# Binder mutations against a YgjP-like metallopeptidase domain protein

The target is a YgjP-like metallopeptidase domain-containing protein from unclassified Betaproteobacteria.

Target sequence: MRPGRRSVHLHDARLVLCVPEPARHATVRALLVAWLKARTLQMLAPRAAHFAARIGARMPRVAVSNARRQWGVCTADGRIRLSWRLAHLAPELSDYVVAHETAHLVELNHSKRFWRLVESLYPDWRAARQRIRRAGATLPILQEDLP

Starting binder sequence: RVSRIEITELPPSPGGRRRVRLSSNDLDILVFVAEFLLALPDMEIEIITPSGRRYRVTRAMTREELEALFARRR

In silico complex, binder last:
């Protein structure tokens, strides 16, 4: 059996992990985080593409990160990086983060145009931002335009 | 020897909640993984212990709560 490759990708509904005994919690956590990263990308990359299309932006390049200080970030070259920790947020809040970062594909600064784009994608964005700040008691608050 | 952890996605519950079946041959790891997954919103977990006991959990539970649950007699 070749390590790791076949069982994980051949059955989307099933994940099997085999870890040498004694299984260290850190090892298991790292594998679960890797699984959540893959799931986060699978769930949210289509949302970024959907939002980009709605505002006429280019197709974003989406990746998932381990960031603790940022829920997401968008760079000038059209890359969007999303923290896997978005998995701990209610789905509508994760959707707001993706809408926020996608609007940066058009407007990198938090200008009036940027907020009009965000509002067009997510009308209740002020309430969502406030809820994310409250949820960030254990994770960093989403910071605007961080690298 | 290895600790085996299996997570299987199941059809959604009638309330639309995401469901997974979680099993392991290692009770300590089972508790750890269950706590991790139950911290996610709207998750229902069918937990199968090494002894074959089944539990259905639909709320966040701490490690201590999970250990107490698995220690109960019926």
């Amino acid at each position: 059996m070749r390590p790791g490759r076949r069982s994980v990708h051949l059955h989307d509904a099933r994940l099997v992990l085999c870890v040498p005994e004694p299984a260290r919690h850190a090892t298991v956590r790292a594998l679960l985080v890797a699984w959540l990263k893959a799931r986060t990308l699978q769930m949210l990359a289509p949302r970024a593409a959907h939002f980009a299309a709605r505002i006429g932006a280019r197709m974003p390049r989406v990746a998932v990160s381990n960031a603790r200080r940022q829920w997401g970030v968008c760079t000038a070259d059209g890359r969007i990086r999303l923290s896997w920790r978005l998995a701990h947020l209610a789905p509508e809040l994760s959707d707001y983060v993706v809408a926020h970062e996608t609007a940066h594909l058009v407007e990198l600064n938090h200008s009036k145009r940027f907020w009009r784009l965000v509002e067009s994608l997510y009308p209740d964005w002020r309430a969502a931002r406030q809820r994310i700040r409250r949820a960030g008691a254990t994770l960093p608050i989403l910071q605007e335009d961080l690298p | 020897r290895v600790s085996r952890i299996e997570i299987t996605e199941l059809p959604p519950s009638p309330g639309g909640r995401r469901r997974v079946r979680l099993s392991s041959n290692d009770l300590d790891i089972l508790v750890f993984v269950a706590e991790f997954l139950l911290a996610l919103p709207d998750m229902e977990i069918e937990i199968i212990t090494p002894s074959g006991r089944r539990y259905r959990v639909t709320r966040a539970m701490t490690r201590e709560e999970l250990e107490a649950l698995f220690a109960r007699r019926r």

Every structure and every outcome below was computed by a structure prediction model, and none has been tested in the laboratory.

Trial 1. R1Y and V33A. The complex formed by the target and the binder bearing these two mutations is likely looser than with the working design, which stays as it was. Arg1 sits in the loop at the binder's start, where its backbone hydrogen-bonds with the backbone of the target's Glu21 and its side chain rests on the same residue. Tyr1 keeps the packing but loses the hydrogen bond. Val33, on the binder's first helix, packs against the target's Leu32, and Ala33 makes only light contact there. A plausible reason is that alanine is too small to fill valine's place, though the trial can't separate the two changes.

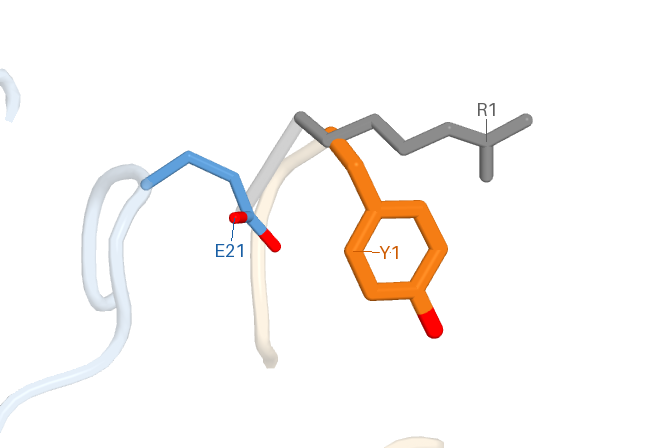
Close-up of R1Y beside the target's Glu21, with the old side chain in gray, the new one in orange and the target in blue. In every panel, a dashed line is a polar contact in that particular model; some don't hold up in repeat predictions, and the text doesn't count them.

Trial 2. R18T, L40E and P41L. Scored together by the model, their predicted verdict is a gain, and all three are carried forward. Arg18, in a binder loop, lies near the target's Arg39, two positive charges side by side; Thr18 removes that clash. At the end of the first helix, Leu40 packs on the target's Ala87 and His88, while Glu40 packs on Trp84 and forms a salt bridge with Arg85. Pro41 touches only His88, whereas Leu41 reaches Leu36, Trp84, Arg85, Ala87 and His88, and its backbone hydrogen-bonds to His88. Better-matched charge probably helps, but credit can't be divided among the three.

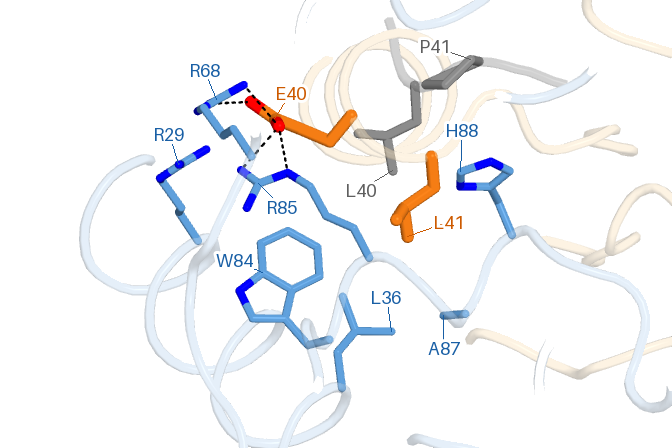
Close-up of L40E and P41L near the target's Trp84, Arg85, Ala87 and His88, with the old binder laid onto the new pose.

Trial 3. E9Q. By the model's reckoning, this variant is as good a binder as the working design, which is kept unchanged. Glu9 is at the far end of the binder's first strand. Its backbone pairs with that of the target's Ala13, and its side chain forms a salt bridge with Arg39. Gln9 keeps the backbone pairing and the packing on Ala13, and swaps the salt bridge for a hydrogen bond to Arg39. Glutamine is about the same size as glutamate and still polar, so it may replace most of what the charge was doing.

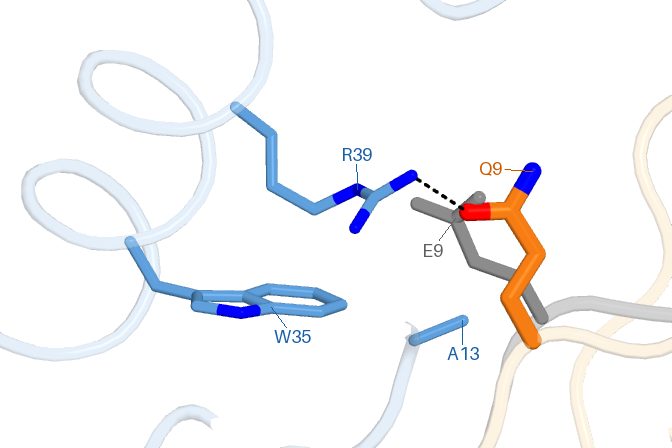
Close-up of E9Q with the target's Ala13, Trp35 and Arg39.

Trial 4. D28Q, D42F and M43F. Once this variant is adopted, the binder is predicted to bind the target more loosely, so none of the three is kept. Asp28, at the start of the first helix, hydrogen-bonds to the target's His25; Gln28 only grazes it. Past the helix's end, Asp42 has no steady partner, while Phe42 packs on the target's Leu89 and Leu139. Phe43 finds no steady contact, and neighboring Leu41 loses its packing on Ala87. The new greasy contacts evidently don't make up for the rest, and the lost bond to His25 may be part of the cost.

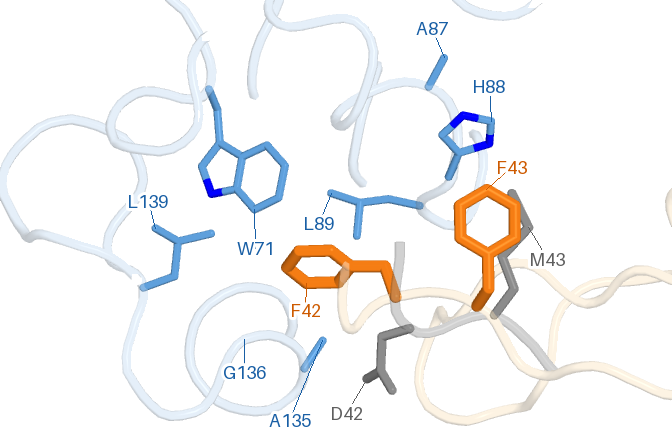
Close-up of D42F and M43F near the target's Ala87, His88, Leu89 and Leu139.

Trial 5. R1I, I5K and F36Y. Together these likely disfavor complex formation, and by a large margin; the working design stands. The model can no longer place the binder with confidence, so there are no new contacts to read. What is given up is clear enough: Arg1 at the target's Glu21, Ile5 packed on Leu17 in the middle of the strand, and Phe36 on the helix against Arg29, Leu32 and Trp84. Lys5 is a natural suspect, since it sets a charge against greasy Leu17, but the trial doesn't isolate it.

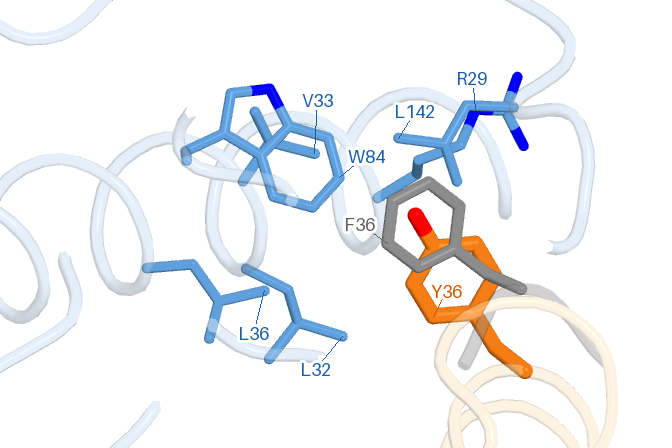
Close-up of F36Y among the target's Arg29, Leu32, Leu36 and Trp84.

Trial 6. V2A, R17D and F36K. As a result of these mutations, predicted affinity decreases sharply, and the working design is unchanged. Again the model settles on no trustworthy arrangement. Val2, early in the strand, had packed on the target's Val19, and alanine offers less surface there. Arg17, in a loop, had no steady contact to lose. Phe36 had packed on Arg29, Leu32 and Trp84. Lys36 replaces an aromatic ring with a positive charge close to Arg29, which is a likely source of trouble, though all three changes arrived together.

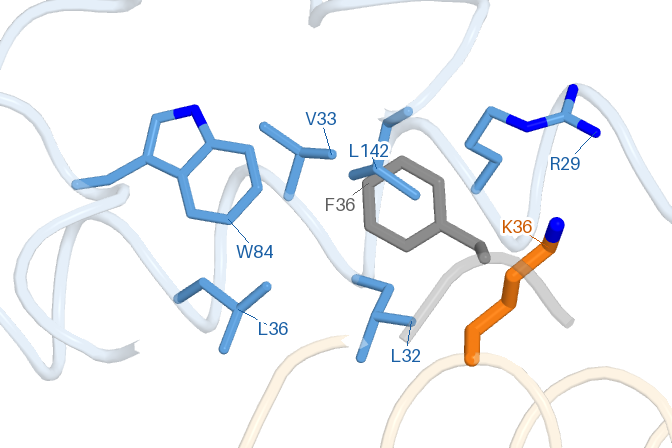
Close-up of F36K among the target's Arg29, Leu32, Leu36 and Trp84.

Trial 7. S3V. The complex formed by the target and the binder bearing this mutation is likely no different from the working design's, and the mutation is not carried forward. Ser3 is a strand residue whose backbone hydrogen-bonds with that of the target's Val19. Val3 keeps this bond and adds side-chain packing on Glu21 and Ala23. Meanwhile neighboring Val2 loses its packing on Val19. One contact gained beside one lost may explain the even result.

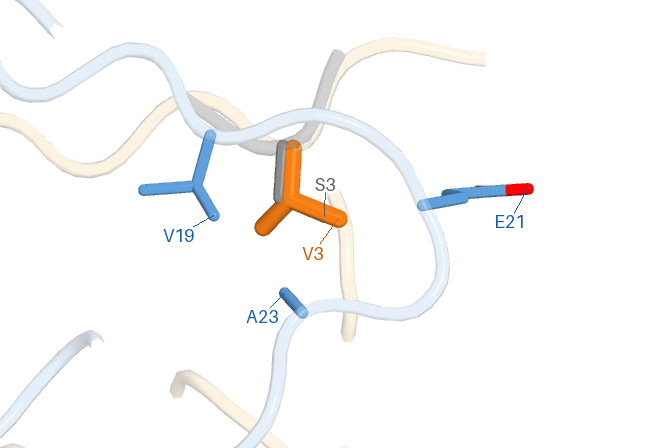
Close-up of S3V with the target's Val19, Glu21 and Ala23.

Trial 8. D28Q and E40I. Scored as a pair by the model, their predicted verdict is a loss, and neither is kept. Gln28 has no steady contact where Asp28 had hydrogen-bonded to the target's His25. Ile40 still packs on Trp84, adds His88 and gains a backbone hydrogen bond to His88, but it can't form Glu40's salt bridge with Arg85. Phe36 and Leu41 also lose their packing on Trp84. Both mutations remove a negative charge facing a polar or positive target residue, which may be why the pair falls short.

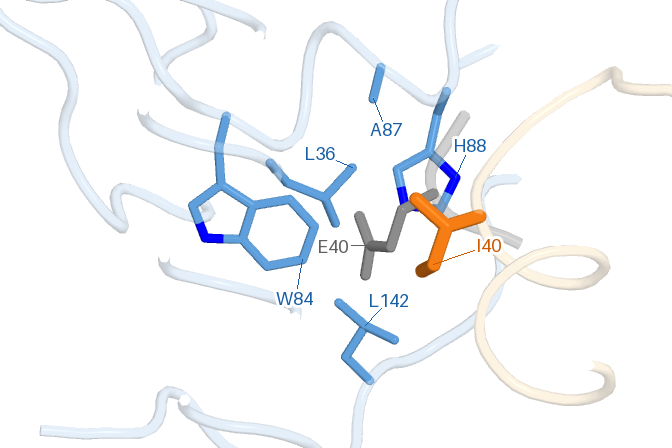
Close-up of E40I near the target's Trp84, Ala87 and His88, with the old binder laid onto the new pose.

Trial 9. I5F and D28E. By the model's reckoning, this variant is a weaker binder than the working design, which remains in place. Phe5 keeps Ile5's backbone pairing with the target's Leu17 and its packing there, and reaches Val28 as well. Glu28 is still negatively charged, yet it only brushes His25, where Asp28 had hydrogen-bonded. The longer side chain may not suit that spot, but the bulkier Phe5 could equally be to blame.

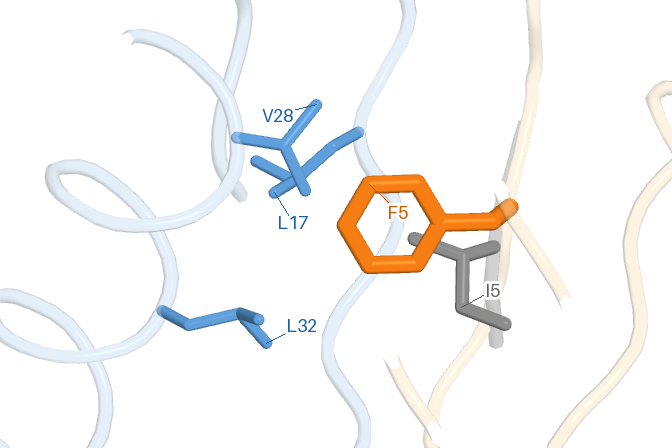
Close-up of I5F with the target's Leu17, Val28 and Leu32.

Trial 10. E40L and L41P. Once this variant is adopted, the binder is predicted to bind the target more loosely, and the working design stays. These mutations restore the starting residues at both positions while leaving Thr18 in place. Leu40 packs on the target's His88 but loses Trp84 and the salt bridge with Arg85. Pro41 keeps only His88 from Leu41's broad set of contacts, and Phe36 loses Trp84. The result suggests that positions 40 and 41 together supplied at least part of the gain in trial 2, without saying which mattered more.

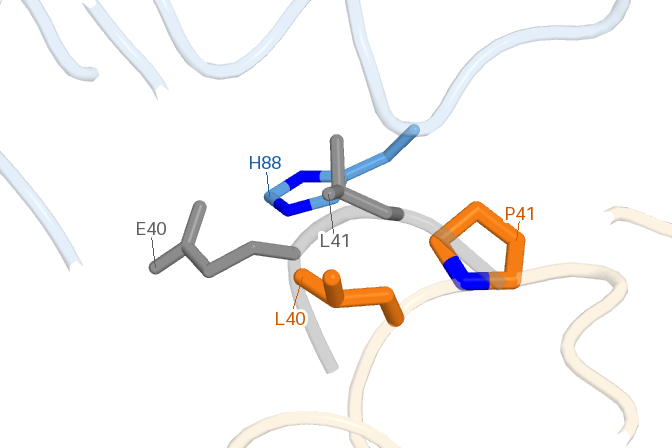
Close-up of E40L and L41P near the target's His88, with the old binder laid onto the new pose.

Trial 11. L41A. This mutation likely favors complex formation, and it is carried forward. That is surprising from the contacts alone. Leu41 had touched five target residues and made a backbone hydrogen bond to His88; Ala41 packs only on Ala87, and Glu40 loses its salt bridge with Arg85. In return, Thr18 hydrogen-bonds to Arg39, Asp42 pairs backbone to backbone with Ala87, and Met43 packs on Trp35. Perhaps the smaller residue lets the neighboring segment sit closer, but that is only a guess.

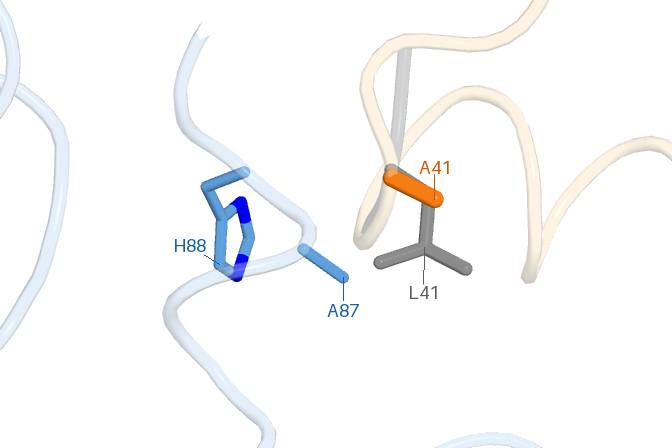
Close-up of L41A with the target's Ala87 and His88, with the old binder laid onto the new pose.

Trial 12. S3V, T18E and A39R. As a result of these mutations, predicted affinity decreases, and none is kept. On paper the contacts look rich. Val3 keeps its backbone bond with the target's Val19 and packs on Glu21 and Ala23, Glu18 forms a salt bridge with Arg39, and Arg1 gains one with Glu21. Arg39 of the binder, on the helix, merely brushes His88 and Pro140. At the helix's end, Ala41 and Asp42 both lose their contacts with Ala87. The contacts don't settle why the set loses.

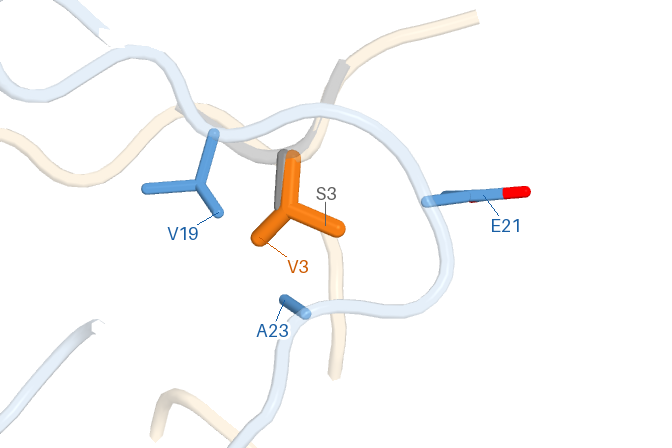
Close-up of S3V, as modelled in this trial, with the target's Val19, Glu21 and Ala23.

Trial 13. V2L and T8Y. The complex formed by the target and the binder bearing these mutations is likely looser than with the working design, which is retained. Val2 packs firmly on the target's Val19. Leu2 spreads itself over Cys18, Val19, Pro20 and Glu21, but only lightly. Near the strand's other end, Thr8 makes slight contact with Ala13 and Arg14, while Tyr8 packs on Arg14. Ala41 and Asp42 again lose Ala87. Leucine's different shape may settle less well against Val19, though Tyr8 could also contribute.

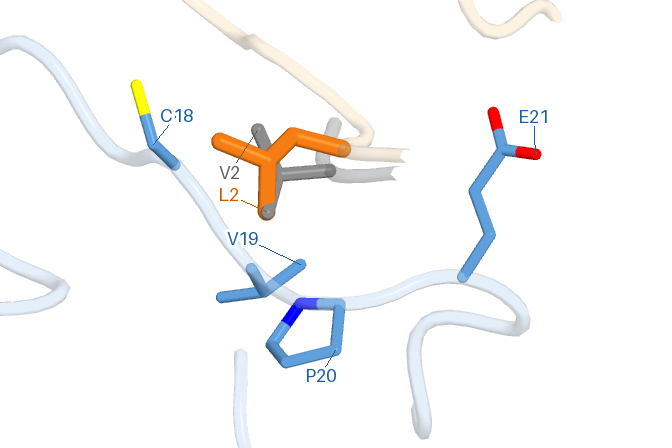
Close-up of V2L with the target's Cys18, Val19, Pro20 and Glu21.

Trial 14. V2I and D42G. Scored as a pair by the model, their predicted verdict is a gain, and both are carried forward. Ile2 keeps valine's packing on the target's Val19 and extends it to Cys18. Gly42 gives up Asp42's backbone bond with Ala87 and only skims His88. Nearby, Glu40 regains its salt bridge with Arg85, and Ala41 shifts its packing from Ala87 to Leu36. Isoleucine branches like valine but is one carbon larger, which probably suits this greasy patch; how much Gly42 adds is unknown.

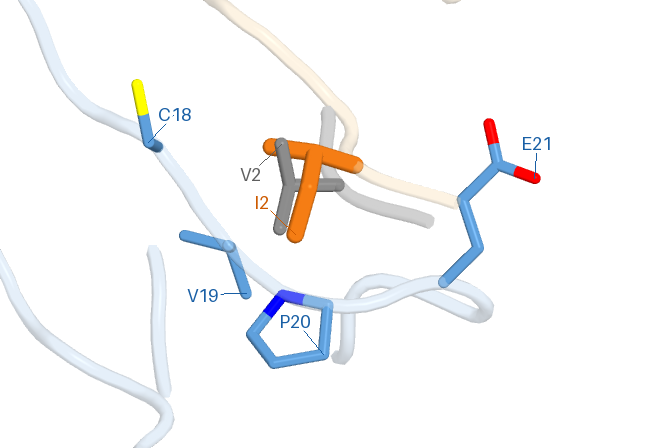
Close-up of V2I with the target's Cys18, Val19, Pro20 and Glu21.

Trial 15. E6Q. By the model's reckoning, this variant is as good a binder as the working design, which goes on unchanged. Glu6, midway along the strand, packs on the target's Arg14 and Val16 and forms a salt bridge with Arg14. Gln6 loses the salt bridge but keeps both packing contacts. The similar size of the two side chains may be what matters here, with the charge adding little.

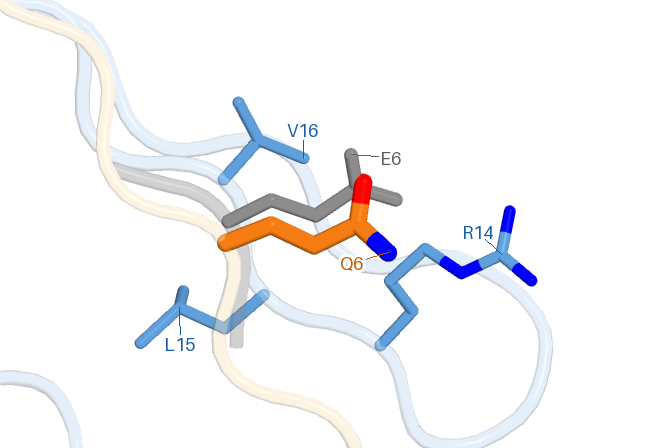
Close-up of E6Q with the target's Arg14, Leu15 and Val16.

Trial 16. F36W. Once this variant is adopted, the binder is predicted to bind the target as before, and Phe36 is kept. Phe36 packs on the target's Arg29, Leu32 and Trp84. Trp36 holds all three and adds Val33 and Leu36. Both side chains are large and aromatic, so the site seems to accept either, and the extra contacts bring no predicted benefit.

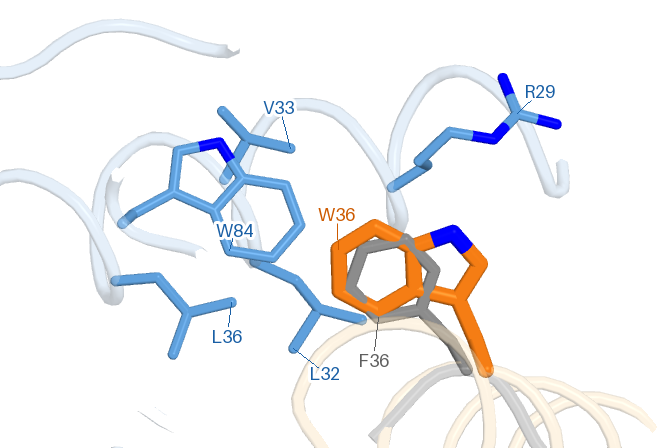
Close-up of F36W with the target's Arg29, Leu32, Val33, Leu36 and Trp84.

Trial 17. S3D. This mutation likely disfavors complex formation, and it is not kept. Asp3 preserves the backbone bond with the target's Val19, packs on Ala23 and hydrogen-bonds through its side chain to Ala23's backbone. It also brings a negative charge close to Glu21, which is negative too. That repulsion probably outweighs the new bond.

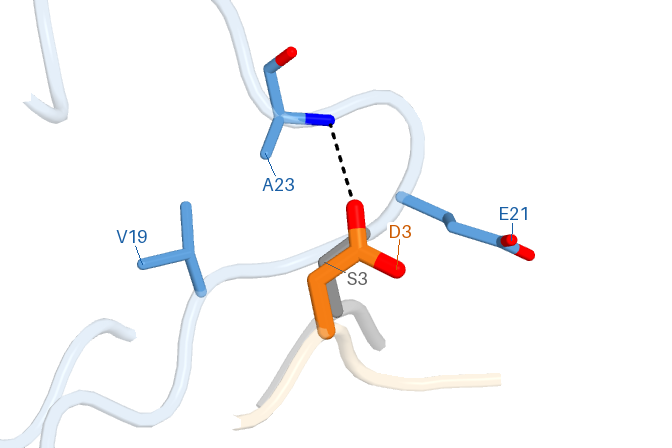
Close-up of S3D with the target's Val19, Glu21 and Ala23.

The best design overall is therefore the one reached in trial 14. It differs from the start by V2I, R18T, L40E, P41A and D42G, and is predicted to bind far better.

Final binder sequence: RISRIEITELPPSPGGRTRVRLSSNDLDILVFVAEFLLAEAGMEIEIITPSGRRYRVTRAMTREELEALFARRR

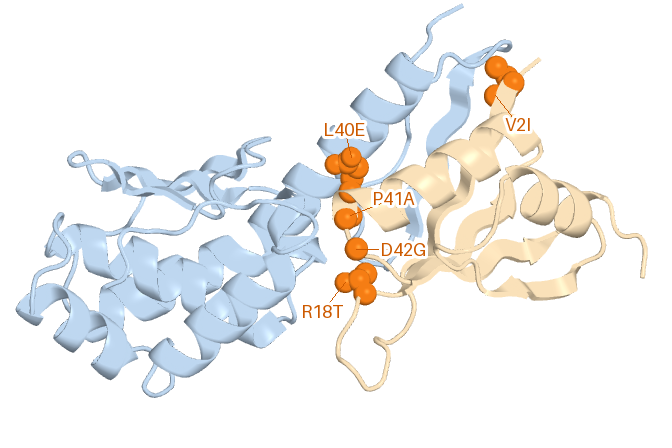
The whole final complex, with the target in pale blue, the binder in pale orange and the side chains that differ from the start as orange spheres.

What does this target want from a binder? The predictions favor a strand whose backbone pairs with the target's edge from Ala13 to Glu21, beside a helix that packs against the target's own helices.

Along the strand, position 2 favors a branched, greasy residue, with isoleucine in the best design; alanine and leucine appear only in losing sets. Position 5 favors isoleucine against Leu17, as lysine and phenylalanine both came in losing sets. Position 3 tolerates serine or valine, but a negative charge near Glu21 is best avoided. Positions 6 and 9 accept glutamate or glutamine. Arg1 is worth keeping, though its replacements were never tried alone.

On the helix, position 36 wants a large aromatic residue, phenylalanine or tryptophan; lysine and tyrosine appeared only in sets that failed badly. Asp28 seems well matched to His25, since neither glutamine nor glutamate kept its hydrogen bond, though both were tried only in company. Glu40 suits the positive Arg85 nearby, with the same caution. At position 41 small alanine is favored over leucine, and that comparison is a clean one.

In the loops, threonine at position 18 avoids crowding Arg39 with another positive charge, and glycine at position 42 belongs to the best design, although neither was tested alone. The broader lesson is that more contacts don't guarantee a better prediction: L41A gave up several and gained, while F36W added some and changed nothing.